Mutating a minibinder against an MD-2-related protein

The target is the MD-2-related lipid-recognition domain-containing protein from Monotremata.

Target sequence: MRISLAVLVTSALLGPCHSLDWPIHTACKEDGLEVLYQSCDPFQDFGLSIDHCSKQLGSYLNVRFAIILRRDIQELFIDINFFSKGASILSYSLPVCELDFPQFTFCGRRKGEQIYFNGPINIPSIPVIQGEYHVSVTLFNGQQNSIACANFTVISL

Starting binder sequence: GLALIAYIILEELKQEIKETQRKTDKKIEELRRKYGDSPKAEEEIKKLEKSKERREERMKKYEAQQEALINN

The predicted pose of the binder on its target:
């Protein structure tokens, strides 16, 4: 009784028997546009901020990004999946780090290093239409190891 | 609407691959011109050619996705 009751009370006070999700963060909020993200990486949260986001999203955004590497990233790839009403409407992959064209200074960094990046990224030009969009992003290296995972919610009023 | 946006995104990705392939070809030409058949130059060229092959595979995937958007 005493041991079983203590276990039950402890479990009830700590919440359900499933892992806690990472917090939802705001990467930017500007007049009529809000970008939220949540890490889907089971091992870490991460920092992301987008400077001066607006409804006129061009092919050029300045971002601040911070993460700890659990794997080497001589090669790095990103899978992007766009959702509308729970269904995937577009999915594609692109490289972030290629051996012959390491576009970013963090390309080639090793396991255990902390990355802080503050600079421009190029994205495809996307017309910002009123609505709520969900985007899943995963980063993986040339060995297919997971580096980061994020779920984004983009709200355009 | 959405199909056109997806098509435009894929077209931009294809154009980036074409530019990168041109730069890689120039790198390979330069390595062969400067270092000939040296073992280190051949090892580097092998890496560049593997990167070109991976980009061609992505190009084909983007083209297939664009074709599917047109046919649907």
């Amino acid at each position: 009784m005493r041991i079983s009751l203590a276990v039950l009370v402890t479990s009830a006070l700590l919440g359900p028997c499933h892992s806690l999700d990472w917090p939802i963060h705001t990467a930017c909020k500007e007049d009529g546009l809000e970008v939220l993200y949540q890490s889907c990486d089971p091992f870490q949260d991460f920092g992301l901020s987008i400077d001066h986001c607006s409804k006129q999203l061009g092919s050029y955004l300045n971002v601040r990004f911070a993460i700890i590497l659990r794997r080497d990233i001589q090669e790095l790839f990103i899978d992007i999946n766009f959702f509308s009403k729970g269904a995937s409407i577009l999915s594609y992959s692109l490289p972030v780090c290629e051996l012959d064209f390491p576009q970013f200074t963090f390309c080639g960094r090793r396991k255990g290093e902390q990355i802080y990046f503050n600079g421009p990224i190029n994205i495809p030009s996307i017309p910002v239409i009123q609505g709520e969009y969900h985007v899943s992003v995963t980063l993986f290296n040339g060995q297919q190891n997971s580096i980061a995972c994020a779920n984004f919610t983009v709200i355009s009023l | 609407g959405l199909a056109l946006i997806a098509y435009i995104i894929l077209e931009e990705l294809k154009q980036e691959i074409k530019e990168t392939q041109r730069k890689t070809d120039k790198k390979i030409e330069e390595l062969r011109r400067k270092y000939g058949d040296s073992p280190k130059a051949e090892e580097e060229i092998k890496k560049l050619e593997k990167s070109k092959e991976r980009r061609e595979e992505r190009m084909k995937k983007y083209e297939a996705q664009q074709e599917a958007l047109i046919n649907n």

All structures and binding effects here are computed predictions; none is measured.

Problem: Is the binder mutation pair p.Thr20Phe + p.Tyr62Asp predicted to help or hurt?

Solution: It hurts, and no reliable bound arrangement emerges. Thr20, in the binder's first helix, lay against target Phe101; Tyr62, in its second, hydrogen-bonded to the backbone of target Ser93. Added bulk at 20 or the lost reach at 62 could be responsible. The starting binder remains the working design.

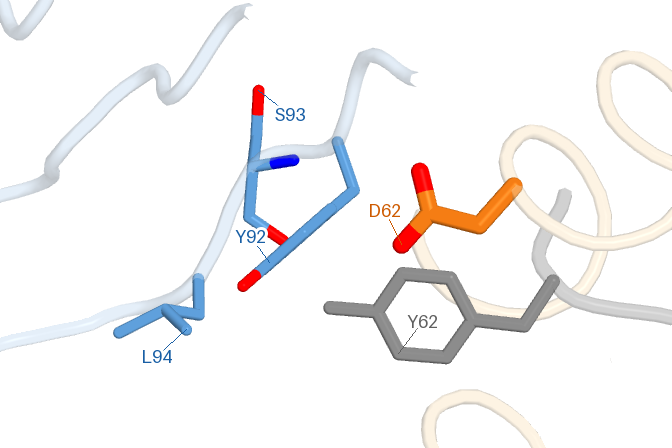
The p.Tyr62Asp site, overlaid on the earlier pose near target Tyr92, Ser93 and Leu94, with the old side chain gray, the new orange and target residues blue. Here and below, any dashes link polar atoms that lie close in one sampled model; some don't hold up in repeat predictions, and the text doesn't count them.

Problem: Is the binder worse after p.Thr24Tyr + p.Lys27His?

Solution: No, predicted binding is about the same. Both first-helix positions lose hydrogen bonds to target Asp100. Tyr24 instead leans on target Phe101, while binder Ile5 and Ile8 gain nonpolar contacts, perhaps compensating. Neither mutation is kept.

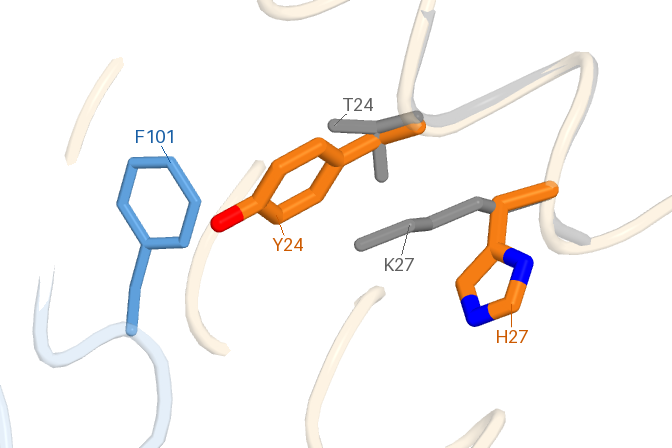
The p.Thr24Tyr + p.Lys27His sites near target Phe101, with the old binder overlaid on the new pose.

Problem: With p.Glu12Asp, does the binder hold the target any differently?

Solution: Not really, in the model. The shorter first-helix side chain only grazes target Pro124, where Glu12 rested, suggesting that this contact matters little. Glu12 stays.

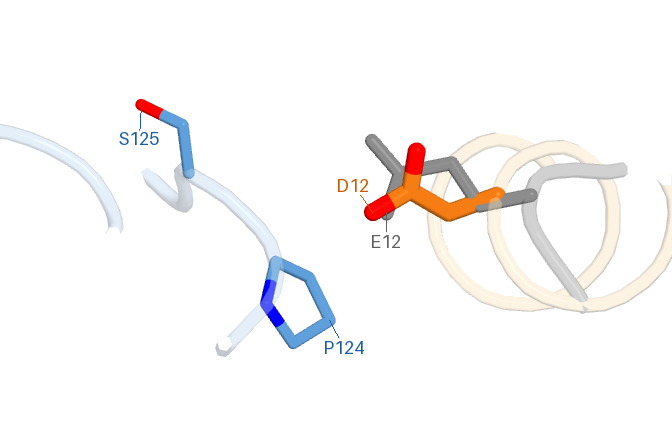
The p.Glu12Asp site beside target Pro124 and Ser125.

Problem: Does p.Thr20Ile + p.Arg55Lys disrupt association?

Solution: Yes, predicted association suffers, with no dependable docking position. Second-helix Arg55 formed salt bridges with target Glu98 and Asp100. Lysine keeps the charge but may span two carboxylates less well; alternatively, isoleucine may fit poorly against target Phe101. Both are dropped.

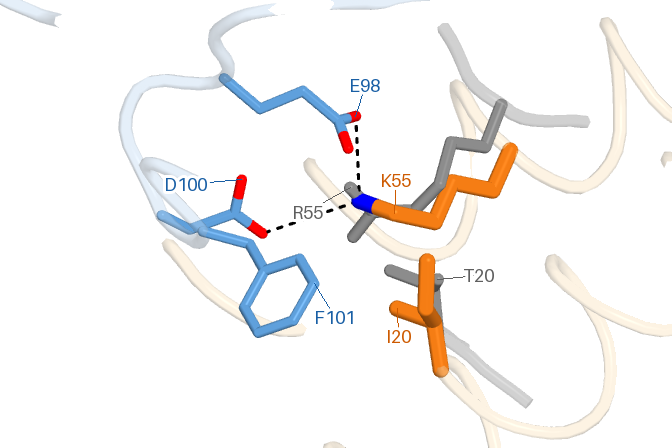
The p.Thr20Ile + p.Arg55Lys sites near target Glu98, Asp100 and Phe101.

Problem: Does the p.Ala3Pro + p.Lys26Glu variant bind more tightly or more loosely than the working design?

Solution: Neither; it is predicted to bind about as well. These first-helix positions make no lasting target contact before or after, and proline is often tolerated in a helix's first turn. The working design stands.

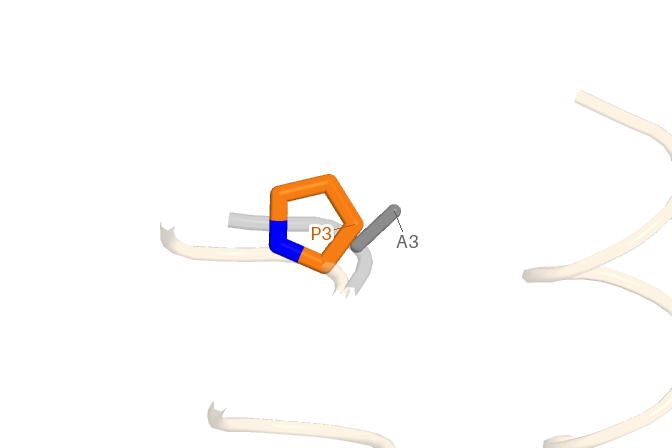
The p.Ala3Pro site, with no target residue near enough to draw.

Problem: Would the p.Arg22Lys + p.Glu44Ile variant bind more weakly or more strongly?

Solution: Probably neither; the predictions are roughly equal. Position 22 in the first helix and 44 in the second engage the target in neither form. The pair is set aside.

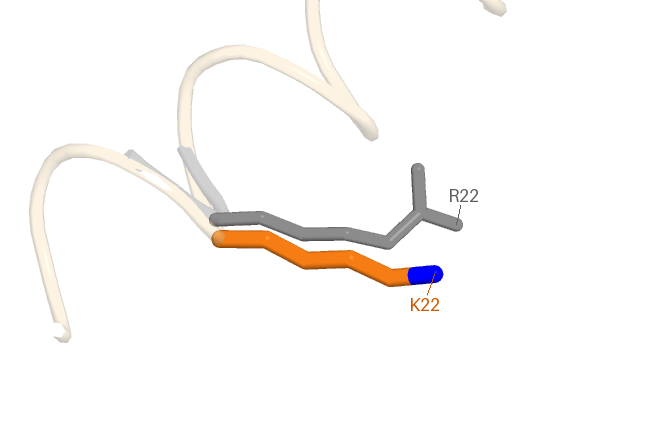
The p.Arg22Lys site, old binder overlaid on the new pose, with no target residue near enough to draw.

Problem: Does p.Glu19Lys + p.Glu53Lys help or hurt?

Solution: It helps predicted binding and becomes the working design. Contacts do not explain this, since neither position, one per helix, steadily touches the target. A more positive binder may suit the target's acidic Glu75, Glu98 and Asp100, but the two contributions cannot be separated.

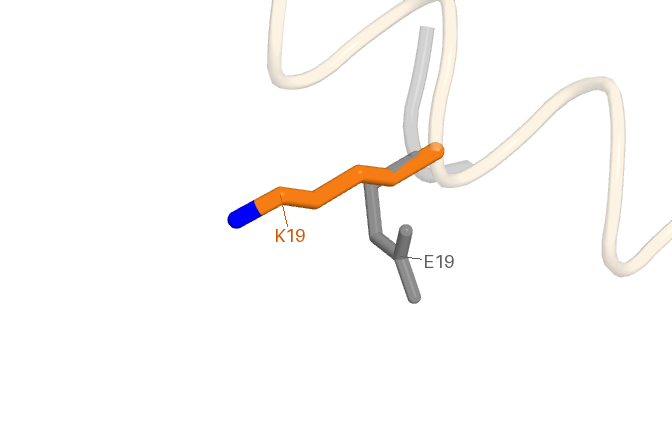
The p.Glu19Lys site, with no target residue near enough to draw.

Problem: Is the binder worse after p.Leu2Met?

Solution: No, modelled binding is much the same. At the start of the first helix, methionine meets target Ile89 as leucine did, one greasy side chain replacing another. Leu2 stays.

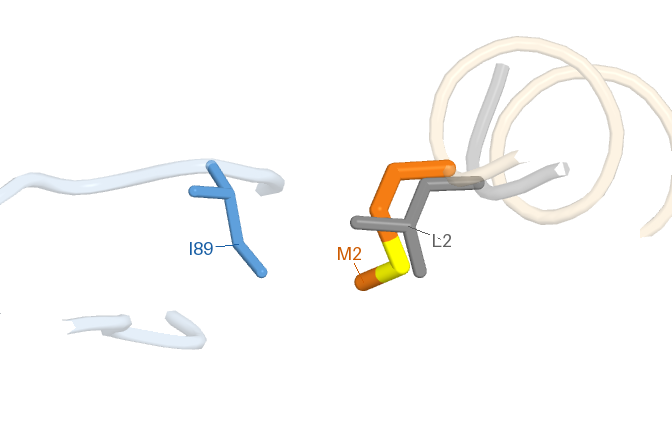
The p.Leu2Met site beside target Ile89.

Problem: With p.Ser51Glu, does the binder hold on any differently?

Solution: Yes, its predicted hold weakens. Second-helix Ser51 hydrogen-bonded to target Asp100. Glutamate still touches that residue but brings negative charge close to target Glu75, Glu98 and Asp100, so repulsion is the likely cause. Ser51 stays.

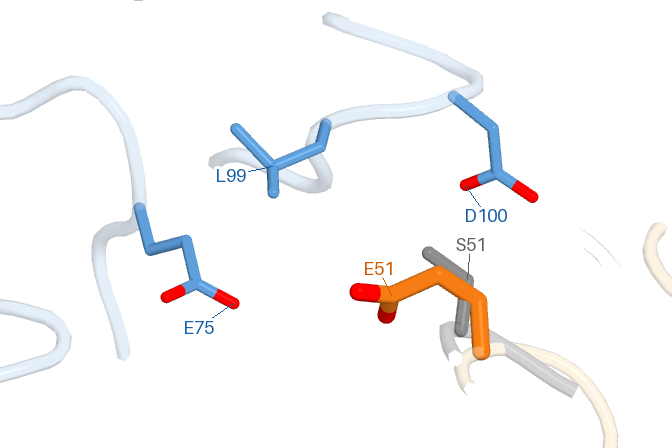
The p.Ser51Glu site near target Glu75, Leu99 and Asp100.

Problem: Does p.Thr20Arg disrupt association?

Solution: No, predicted association is greatly promoted, and the mutation joins the working design. Arginine preserves the contact with target Phe101 and adds a salt bridge to target Glu98. Its long hydrocarbon stem and charged tip plausibly suit an aromatic ring bordered by acids. Binder Arg54 also gains a hydrogen bond to the backbone of target Gly142, and binder Arg55 reaches Phe101, although binder Lys27 loses its bond to target Asp100.

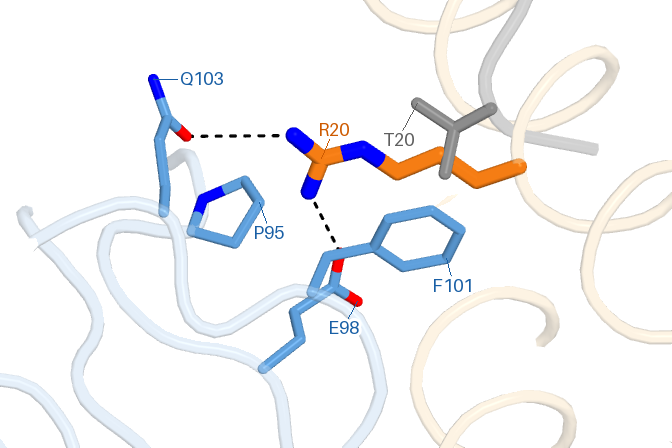
The p.Thr20Arg site among target Pro95, Glu98, Phe101 and Gln103.

Problem: Does the p.Leu2Gly variant bind more tightly or more loosely?

Solution: Neither, according to the prediction. Removing the side chain ends the contact with target Ile89, so this helix tip seems to contribute little. The mutation is not adopted.

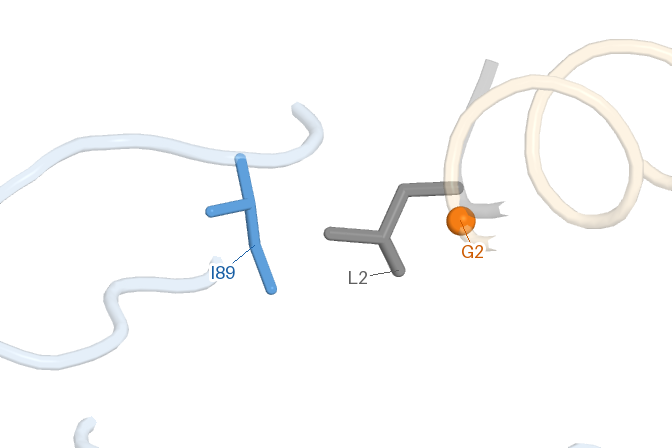
The p.Leu2Gly site beside target Ile89.

Problem: Would the p.Leu10Tyr + p.Glu44Tyr variant bind more weakly or more strongly?

Solution: More strongly, the model suggests, and both enter the working design. First-helix position 10 loses a faint contact with target Tyr92, while second-helix Tyr44 just brushes target Leu99 and Asp100. Elsewhere, binder Leu2, Leu13 and Arg58 gain contacts with target Leu90, Leu94 and Ser93, respectively, while binder Ser51, Arg54 and Arg55 lose some. Subtle reseating may explain the gain; neither tyrosine can be credited alone.

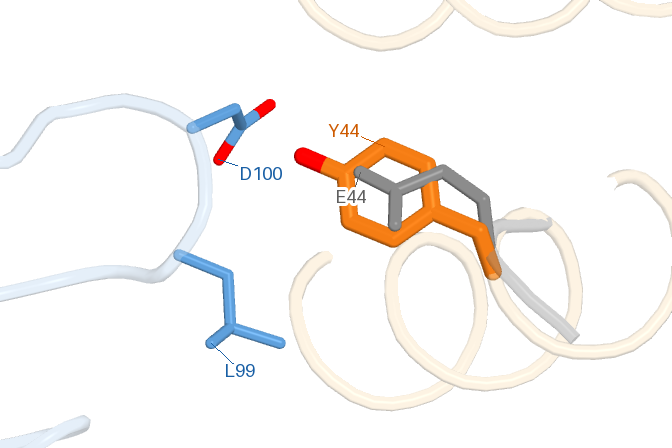
The p.Glu44Tyr site near target Leu99 and Asp100, with the old binder overlaid on the new pose.

Problem: Does p.Ile5Glu help or hurt?

Solution: It hurts predicted binding. First-helix Ile5 nestled against target Ile126; glutamate lies against target Pro127 instead, and binder Leu2 loses target Leu90. A charge probably suits this nonpolar patch poorly, so Ile5 stays.

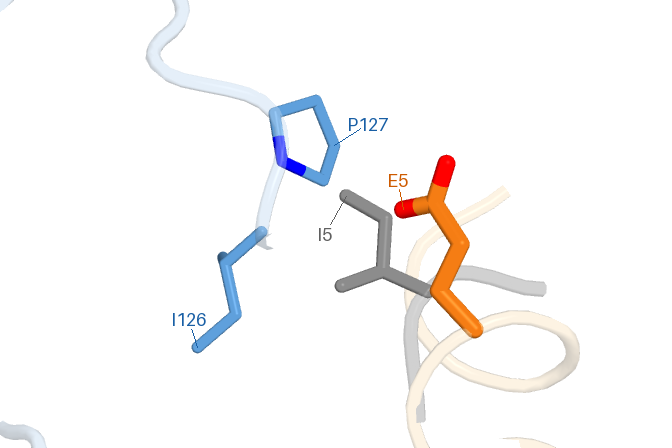
The p.Ile5Glu site beside target Ile126 and Pro127.

Problem: Is the binder worse after p.Leu48Met?

Solution: No, computed binding is similar. Second-helix Leu48 rested on target Asp100, which methionine only skims, but binder Ser51 regains its hydrogen bond there, possibly offsetting the loss. Leu48 stays.

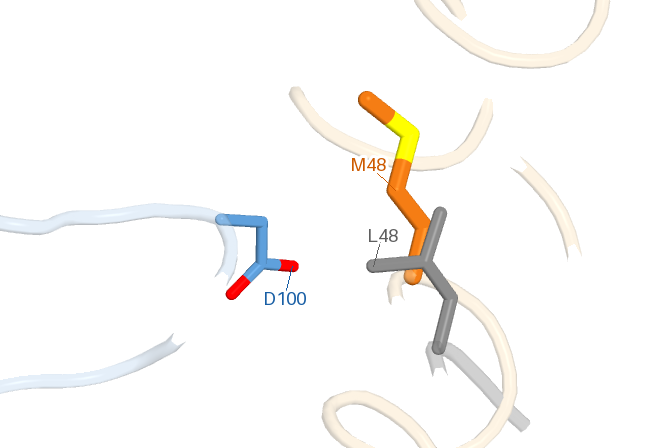
The p.Leu48Met site beside target Asp100.

Problem: With p.Ala6Ile + p.Lys23Glu, does the binder hold on any differently?

Solution: Yes, it is predicted to hold less well, and both are dropped. These first-helix positions still touch target Leu90 and Phe101, respectively, but binder Leu2, Ile5 and Ile9 lose contacts with target Leu90, Ile126 and Tyr92. Bulk at 6 or negative charge near the target's acidic loop could be responsible.

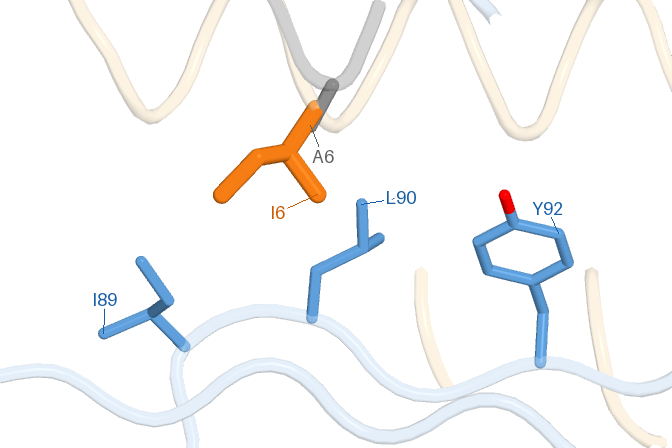
The p.Ala6Ile site near target Ile89, Leu90 and Tyr92.

Problem: Does p.Ala6Ile alone disrupt association?

Solution: Yes, predicted association weakens. Ala6 sat against target Leu90, whereas isoleucine hardly reaches it, and the same neighboring contacts disappear. The branched side chain probably stops the helix from seating closely. It suffices for a loss, leaving the effect of p.Lys23Glu unresolved. Ala6 stays.

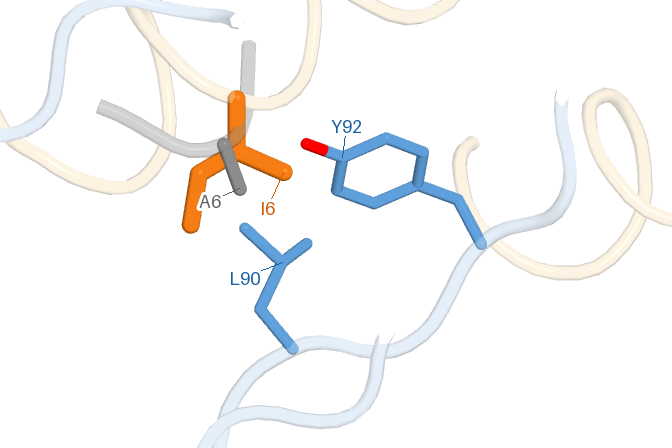
The p.Ala6Ile site beside target Leu90 and Tyr92.

Problem: Does the p.Glu12Leu + p.Arg55Glu variant bind more tightly or more loosely?

Solution: Far more loosely, in the model, and in a different pose. Position 55 still touches target Phe101 but loses its salt bridges to target Glu98 and Asp100. Position 12 moves from the edge of target Pro124 to target Phe117 and Ile121. Charge reversal is a plausible cause, though leucine may also encourage the shift. Neither is kept.

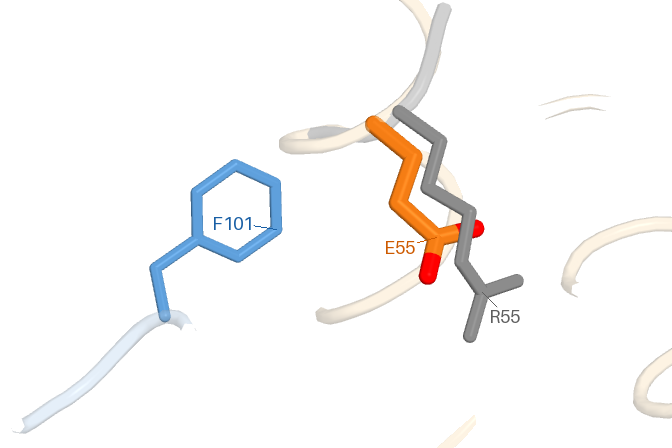
The p.Arg55Glu site near target Phe101, with the old binder overlaid on the new pose.

The best design carries p.Leu10Tyr + p.Glu19Lys + p.Thr20Arg + p.Glu44Tyr + p.Glu53Lys. It is predicted to bind far better than the starting binder, with a confidently modelled interface.

Final binder sequence: GLALIAYIIYEELKQEIKKRQRKTDKKIEELRRKYGDSPKAEEYIKKLEKSKKRREERMKKYEAQQEALINN

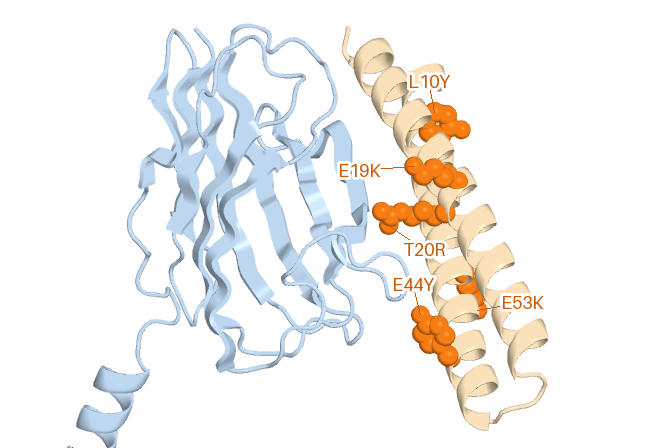
The final complex, with the target pale blue, the binder pale orange and the mutated side chains as orange spheres.

The predictions favor a binder that serves two target surfaces. Around target Glu75, Glu98, Asp100 and Phe101, they favor long, positive side chains: binder Arg20, Arg54, Arg55 and Arg58 form the salt bridges, and Arg20 gives the clearest single gain. Along target Leu90, Tyr92, Leu94, Pro124 and Ile126, they favor nonpolar binder residues at 5, 9 and 13, with a small alanine at 6. Binder Tyr62 and Gln65 add hydrogen bonds to the backbone of the target's strand, though neither was tested alone. Binder positions 2, 12 and 48 tolerate some change. The predictions argue against branched bulk at 6, acid at 5 or 51 and, less certainly, replacing Arg55.